The target was the bacterial toxin CcdB: MARFDVYRNEHAASSKRFPYLLSVQSELLEDLRTCVVIPLGKAATVSGKPMEKLMPAVTLDGDTWVMYTPELAAVPVAILRKRVGNLQDQRHAILGAIDFLFSGI

The starting binder was a nanobody, numbered here sequentially along its chain rather than by an antibody scheme: QVQLVESGGGLVQPGGSLRLSCAASGFSLSDASNYWVRQAPGKGPEWLSHMSDFMGTIKYTDSVKGRFTISRDNAKNTLYLQMNSLKPDDTAVYYCVALDWEDDTYIYWGQGTQVTVSS

The predicted pose of the binder on its target:
């Protein structure tokens, strides 16, 4: 498991809304039984404050997905089985969204 | 149409308590992820707590953990934030935010309610 690995979401209750899970946990924490993920889904319509910095678009195998950064959650490592890619090359947008979630800047 | 309306803000002394309410119309909060967000003057928004539909969990930022409690009354379609042991640093506008997944994905913000914690 590497940071910014993307897994297929196999949790039936949410997999239609969030087909993919992006791992954002440091590789130094690989001994933990949980992993912090951000779900990826299709674009949302926002009625209120702009959210492009908080919820950036990312490209996975030529398809565009949106990070639902406010849905950040720790999941059991056991459910992260089907790796479909890695978004290390987009890490600046990903890390910027995480910083925005916690600091608003 | 769709609306989130916050209420229950006001002036309170340090150590006091307030309960904020967010009444939703046009969609069901039980079918959405629900959040409380605050913004102090000159600062960016701070996402305090959420009732996530993704993993069915409730989470809090460290600054409010143990003092604030998010809850929801599905019959009233209303989200609550119970705020205890209030501090001057809690002074902010508090917003209710919802991610609604019904047909398309929508993100709705309320107008905000002012909370002022001062002697």

The site on CcdB included a hydrophobic patch around Phe18, Val37, Pro39 and Val75, with Arg17 and Glu71 nearby, the loop from Lys42 to Met55, and the C-terminal stretch from Phe100. The nanobody met these with its binding loops (CDRs) and its framework. All structures and outcomes here were computed, and none was measured. Each step changed the binder and was compared with the reference, the best design up to that point.

The first step combined D53L in CDR2 with W101F, T105P and Y106R in CDR3. Asp53 had formed a salt bridge with the target's Arg17, and Trp101 had rested on Arg17 and Phe18. Thr105 had touched Ala44 and Tyr68 and paired backbones with Thr45, which Tyr106 also contacted. The variant scored above the start and became the reference. Phe101 kept the same partners and Pro105 kept the backbone bond, while Leu53 and Arg106 only grazed CcdB. Proline may have stiffened the loop usefully, though no single change could be credited.

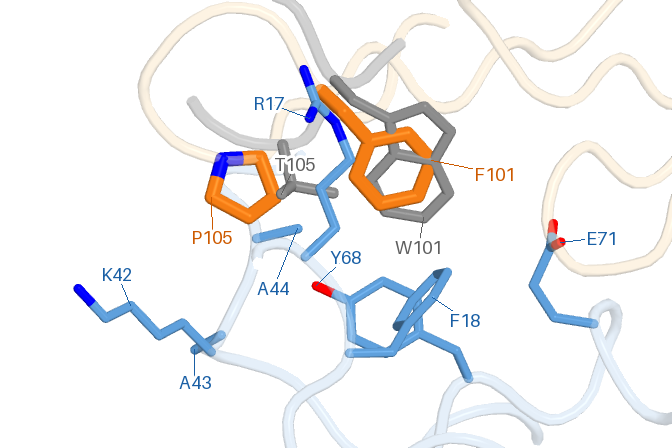
T105P and W101F near the target's Arg17, Phe18 and Ala44, with old side chains gray, new ones orange and target residues blue. Dashes in these pictures mark polar contacts in a single prediction; the text goes by what most predictions agree on, which may be fewer bonds.

Next came L53A, F101W, I107F and Y108A. Leu53 and Tyr108 had barely reached the target, Phe101 had lain on its Arg17 and Phe18, and Ile107 had nestled among its Ala44, Val46, Met51 and Met55. This design came out behind in the prediction. Both larger rings reached the target's Tyr68, and Ala53's backbone bonded to Glu71, but Phe107 gave up Val46. The added bulk may have fitted less well.

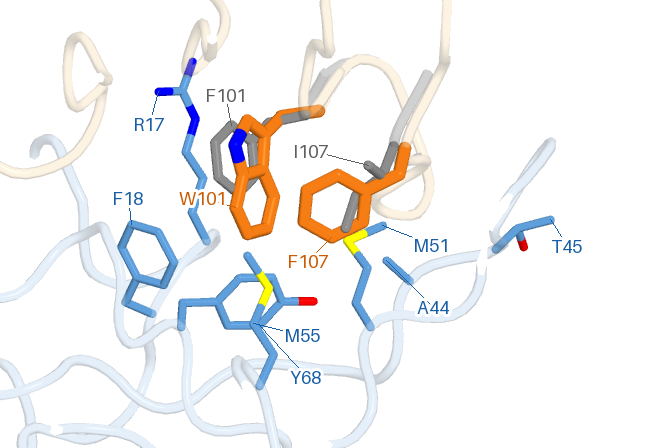
I107F and F101W with the target's Phe18, Met51, Met55 and Tyr68.

S52G and I107E followed. Ser52 had hydrogen-bonded to the target's Glu71, and Ile107, besides its hydrophobic contacts, had paired backbones with Thr45 and Ser47. The pair scored above the reference and was carried forward. Gly52 lost its bond, and Glu107 left the methionines but kept Val46 and the backbone pairing. In the framework, Glu46 gained the target's Ile105, and Trp47 its Phe100 and Gly104, although the binder's Tyr35, Tyr95 and Trp109 each lost a contact. The nanobody seemed to have settled closer to CcdB's C-terminus.

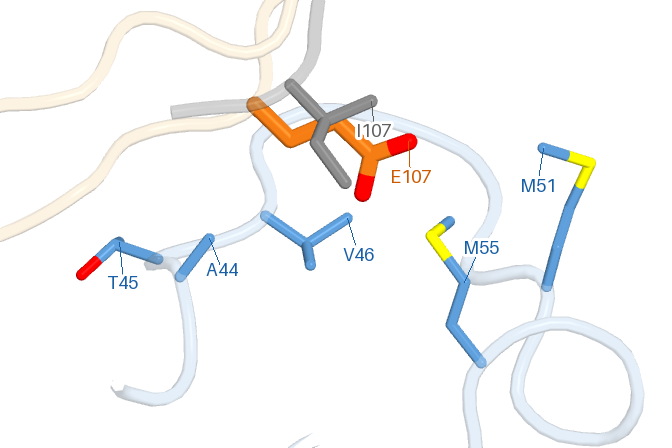
I107E beside the target's Thr45, Val46, Met51 and Met55.

The fourth step made L53I and E107R. Leu53 now leaned on the target's Arg17, and Glu107 held the backbone of Thr45 and Ser47. The result scored far below the reference. Ile53 added the target's Phe18, while Arg107 touched Val46 and Met51 but lost its backbone bonds. A positive charge may have been unwelcome beside a target loop carrying Lys42 and Lys49.

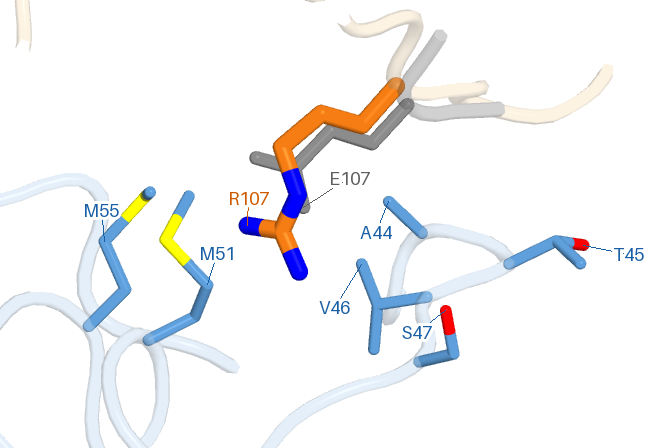
E107R with the target's Thr45, Val46, Ser47 and Met51.

P105I was then tried alone. Pro105 had sat against the target's Lys42 and Ala44 and bonded to the Thr45 backbone. The variant came out far behind in the prediction, and no reliable bound structure emerged. Isoleucine is hydrophobic too, so the likely loss was proline's compact ring and its restraint on the backbone.

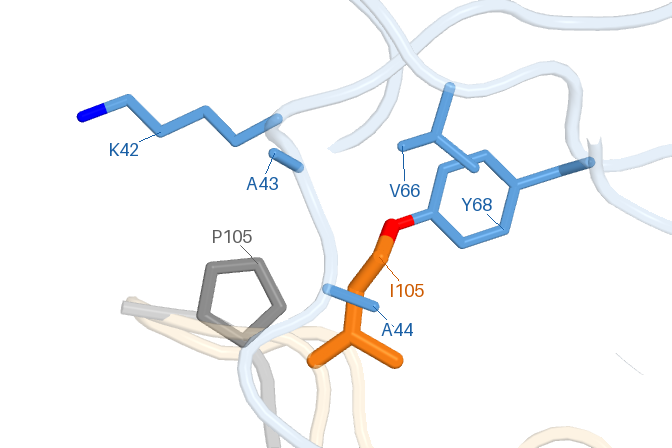
P105I near the target's Lys42, Ala44 and Tyr68.

The sixth step brought F54N, T57P, K59H and D103Y. Phe54 had filled the target's hydrophobic patch, and Lys59 had bonded to the backbone of Pro70 and Leu72, whereas Thr57 and Asp103 had only brushed the surface. The design scored far below the reference and could not be placed with confidence. A small polar asparagine would probably leave the patch unfilled, though the other changes could have contributed.

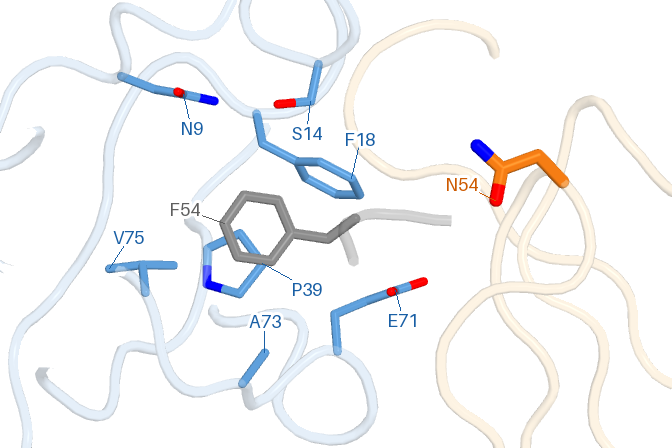
F54N, overlaid on the earlier design's pose, among the target's Phe18, Pro39, Ala73 and Val75.

H50L and P105R came next. His50 had hydrogen-bonded to the target's Glu71 and the Pro70 backbone, and Pro105 had rested on Lys42 and Ala44. In the prediction this pair finished far behind. Leu50 stayed in contact but could not make those bonds. Arg105 kept Thr45 and reached the target's Arg17, while the binder's Trp47 lost its bond to Gly104. Both the missing polar bonds and a looser CDR3 were plausible causes.

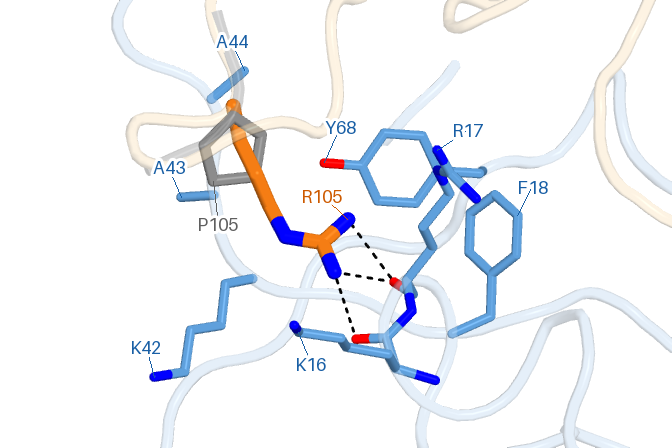
P105R with the target's Arg17, Lys42 and Ala44.

The eighth step was G52K, at a glycine that had just grazed the target's Glu71. It scored far below the reference, with no dependable model of the complex. A lysine near a glutamate might promise a salt bridge, but this position, which had accepted serine and glycine, probably lacked room for a long side chain.

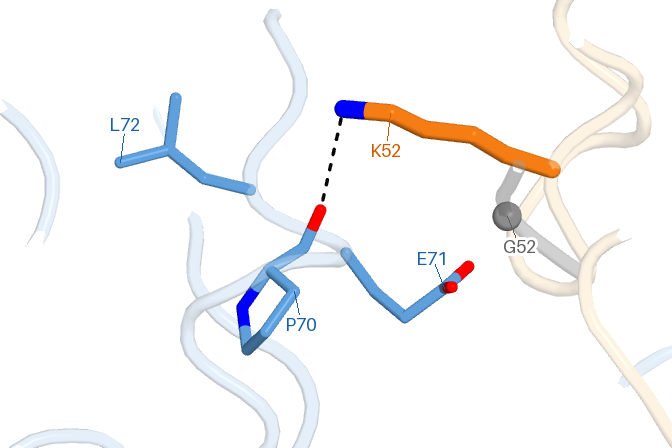
G52K beside the target's Pro70, Glu71 and Leu72.

D31Y in CDR1 was then combined with F54Y, L99I and F101E. Asp31 had brushed the target's Arg17, Phe54 had occupied the hydrophobic patch, Leu99 had touched Tyr68, and Phe101 had spanned Arg17, Phe18 and Tyr68. The variant came out far behind in the prediction, its position on CcdB uncertain. Burying a hydroxyl at 54 or replacing the ring at 101 with a charge could each have been costly.

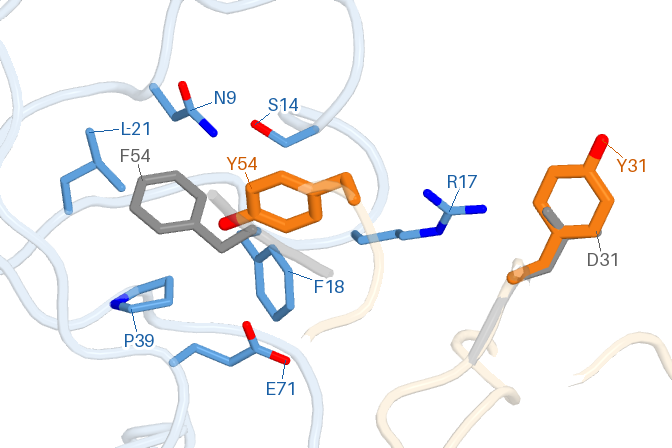
F54Y and D31Y, overlaid on the earlier design's pose, near the target's Arg17, Phe18 and Pro39.

The tenth step joined D31Y with F54W, P105L and R106T. Asp31 and Arg106 had made glancing contacts, while Phe54 had sat in the patch and Pro105 against the target's Ala44. This set scored far below the reference and gave no trustworthy pose. Tryptophan may have been too large, but the simultaneous loss of the proline prevented a clean reading.

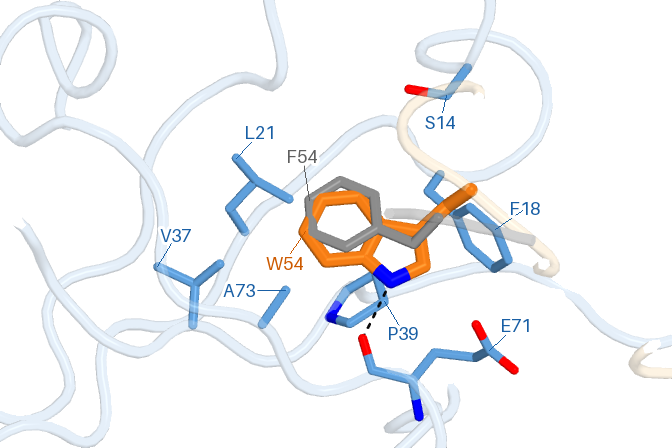
F54W among the target's Phe18, Leu21, Val37 and Pro39.

D31S was next paired with P105I, replacing the aspartate near the target's Arg17 and the proline on Lys42 and Ala44. The design scored below the reference. This time a complex was modelled, with Ser31 and Ile105 keeping the old contacts, but the binder's Glu107 lost its hold on Thr45, Val46 and Ser47. That suggested the proline helped position its neighbors. The contacts did not explain why the drop was milder than with P105I alone.

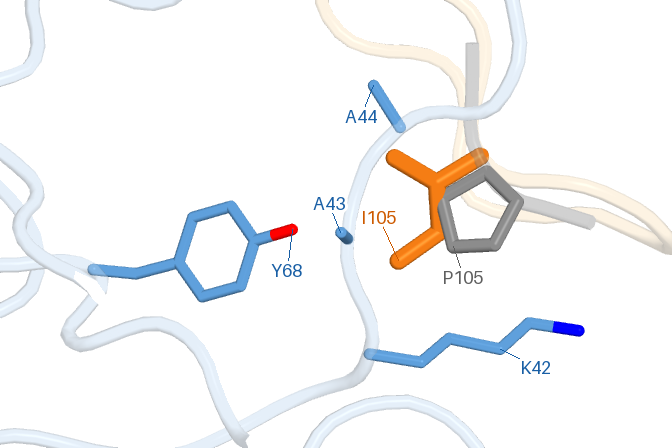
P105I against the target's Lys42, Ala43 and Ala44.

F101L and R106L followed. Phe101 had touched the target's Arg17, Phe18 and Tyr68, and Arg106 had skimmed Ala44 and Thr45. The variant scored about level with the reference, which was retained. Leu101 kept the same partners and Leu106 rested on Thr45. The binder's Glu102 gained a salt bridge to Arg17, while its Trp47 lost the target's Phe100. Position 101 apparently did not require an aromatic ring.

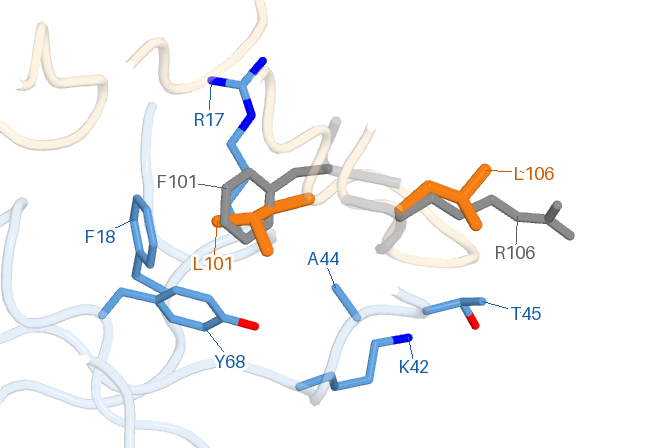
F101L and R106L with the target's Arg17, Phe18, Thr45 and Tyr68.

The thirteenth step made K59R and Y108F. Lys59 had bonded to the backbone of the target's Pro70 and Leu72, and Tyr108 had barely met Ser47. These conservative changes came out behind in the prediction. Arg59 kept Leu72 and reached the target's Leu101 but lost Pro70, and Phe108 made no lasting contact. Lysine's smaller tip may have fitted the backbone oxygens better.

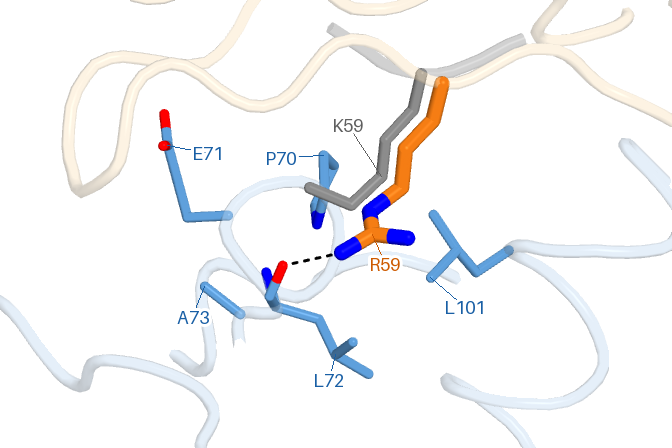
K59R near the target's Pro70, Leu72 and Leu101.

Then came L99D and R106K. Leu99 had lain against the target's Tyr68, and Arg106 had grazed Ala44 and Thr45. The pair scored far below the reference. Lys106 behaved much like arginine, but Asp99 lost steady contact, the binder's Tyr35 left Pro70, and its His50 lost the bond to Glu71. A negative charge in this hydrophobic spot, near the target's acidic Glu71, was the likelier cause.

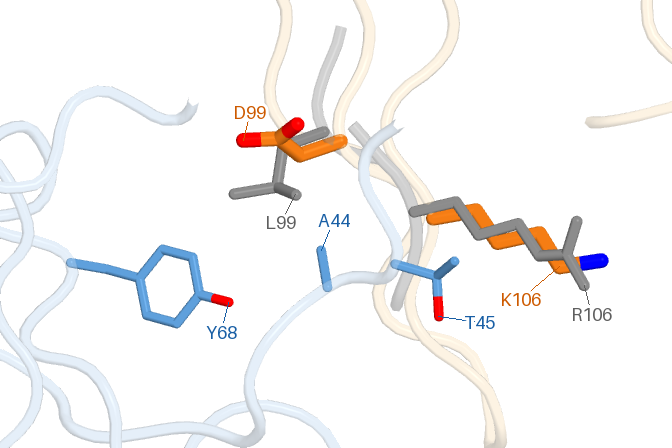
L99D and R106K with the target's Ala44, Thr45 and Tyr68.

N34L changed a CDR1 residue that had no steady contact with CcdB. It came out ahead in the prediction and became the reference. Leu34 did not engage the target either, and the binder's Glu107 and Trp109 even lost some contacts, so the interface did not explain the gain. This position usually points into a nanobody's core, where leucine may have packed better.

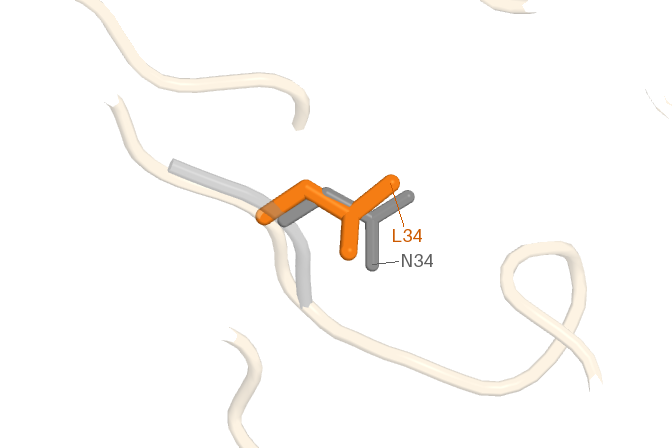
N34L, with no target residue close enough to be drawn.

The sixteenth step made E102S and D103E in CDR3, where neither residue had been in regular contact with the target. The variant scored above the reference and replaced it. The new side chains also stayed clear of CcdB, but the framework's Thr61 went from simple packing to hydrogen bonding with the backbone of the target's Phe102, Ser103 and Gly104. Any benefit was presumably indirect.

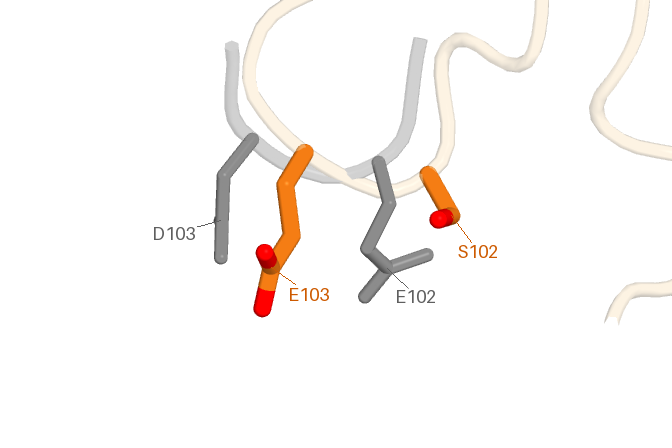
D103E and E102S, with no target residue near enough to be shown.

G56N, L99M, P105I and R106Y were then made together. Gly56 had made no steady contact, Leu99 had touched the target's Met55 and Tyr68, Pro105 had rested on Lys42 and Ala44, and Arg106 had brushed Ala44 and Thr45. The design came out behind in the prediction. Met99 and Ile105 kept their partners, Tyr106 lay on Thr45 and Asn56 stayed clear, but the binder's Asp104 lost a salt bridge to Lys42. Once again, removing the proline may have disturbed its neighbors.

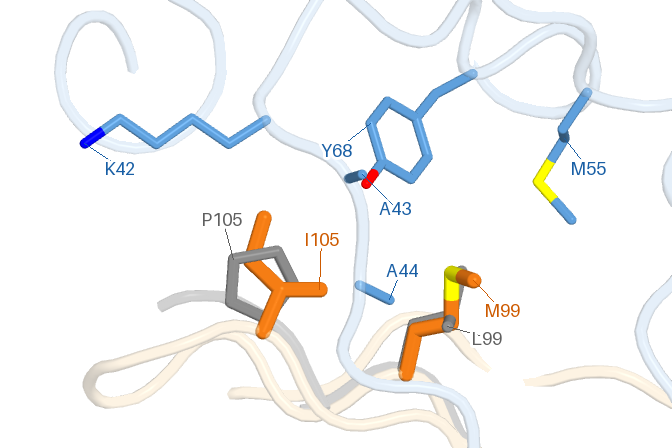
P105I and L99M with the target's Lys42, Ala44, Met55 and Tyr68.

The best design was therefore the one from the sixteenth step, carrying N34L, S52G, D53L, W101F, E102S, D103E, T105P, Y106R and I107E. It scored far above the start, with a confidently predicted interface.

Its sequence was: QVQLVESGGGLVQPGGSLRLSCAASGFSLSDASLYWVRQAPGKGPEWLSHMGLFMGTIKYTDSVKGRFTISRDNAKNTLYLQMNSLKPDDTAVYYCVALDFSEDPREYWGQGTQVTVSS

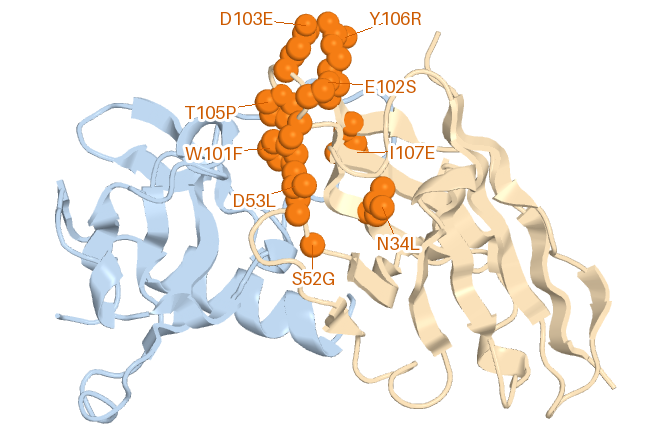
The final complex, with the target pale blue, the binder pale orange and side chains that differ from the start as orange spheres.

Against CcdB, the predictions favored a binder with phenylalanine at 54 in the hydrophobic patch, a tiny residue at 52, and His50 and Lys59 bonding along the target's Pro70 to Leu72. In CDR3 they favored leucine at 99 against the target's Tyr68, phenylalanine or leucine at 101 against its Arg17 and Phe18, and Pro105 and Glu107 pairing with its Thr45 backbone. In the framework, Trp47 and Thr61 held the target's C-terminus, and away from the interface leucine was preferred at 34. The clearest things to avoid were lysine at 52 and isoleucine in place of Pro105, each tested alone. Replacing Phe54, or placing an acid at 99 or 101 or arginine at 107, also looked unfavorable, though these were seen only alongside other changes.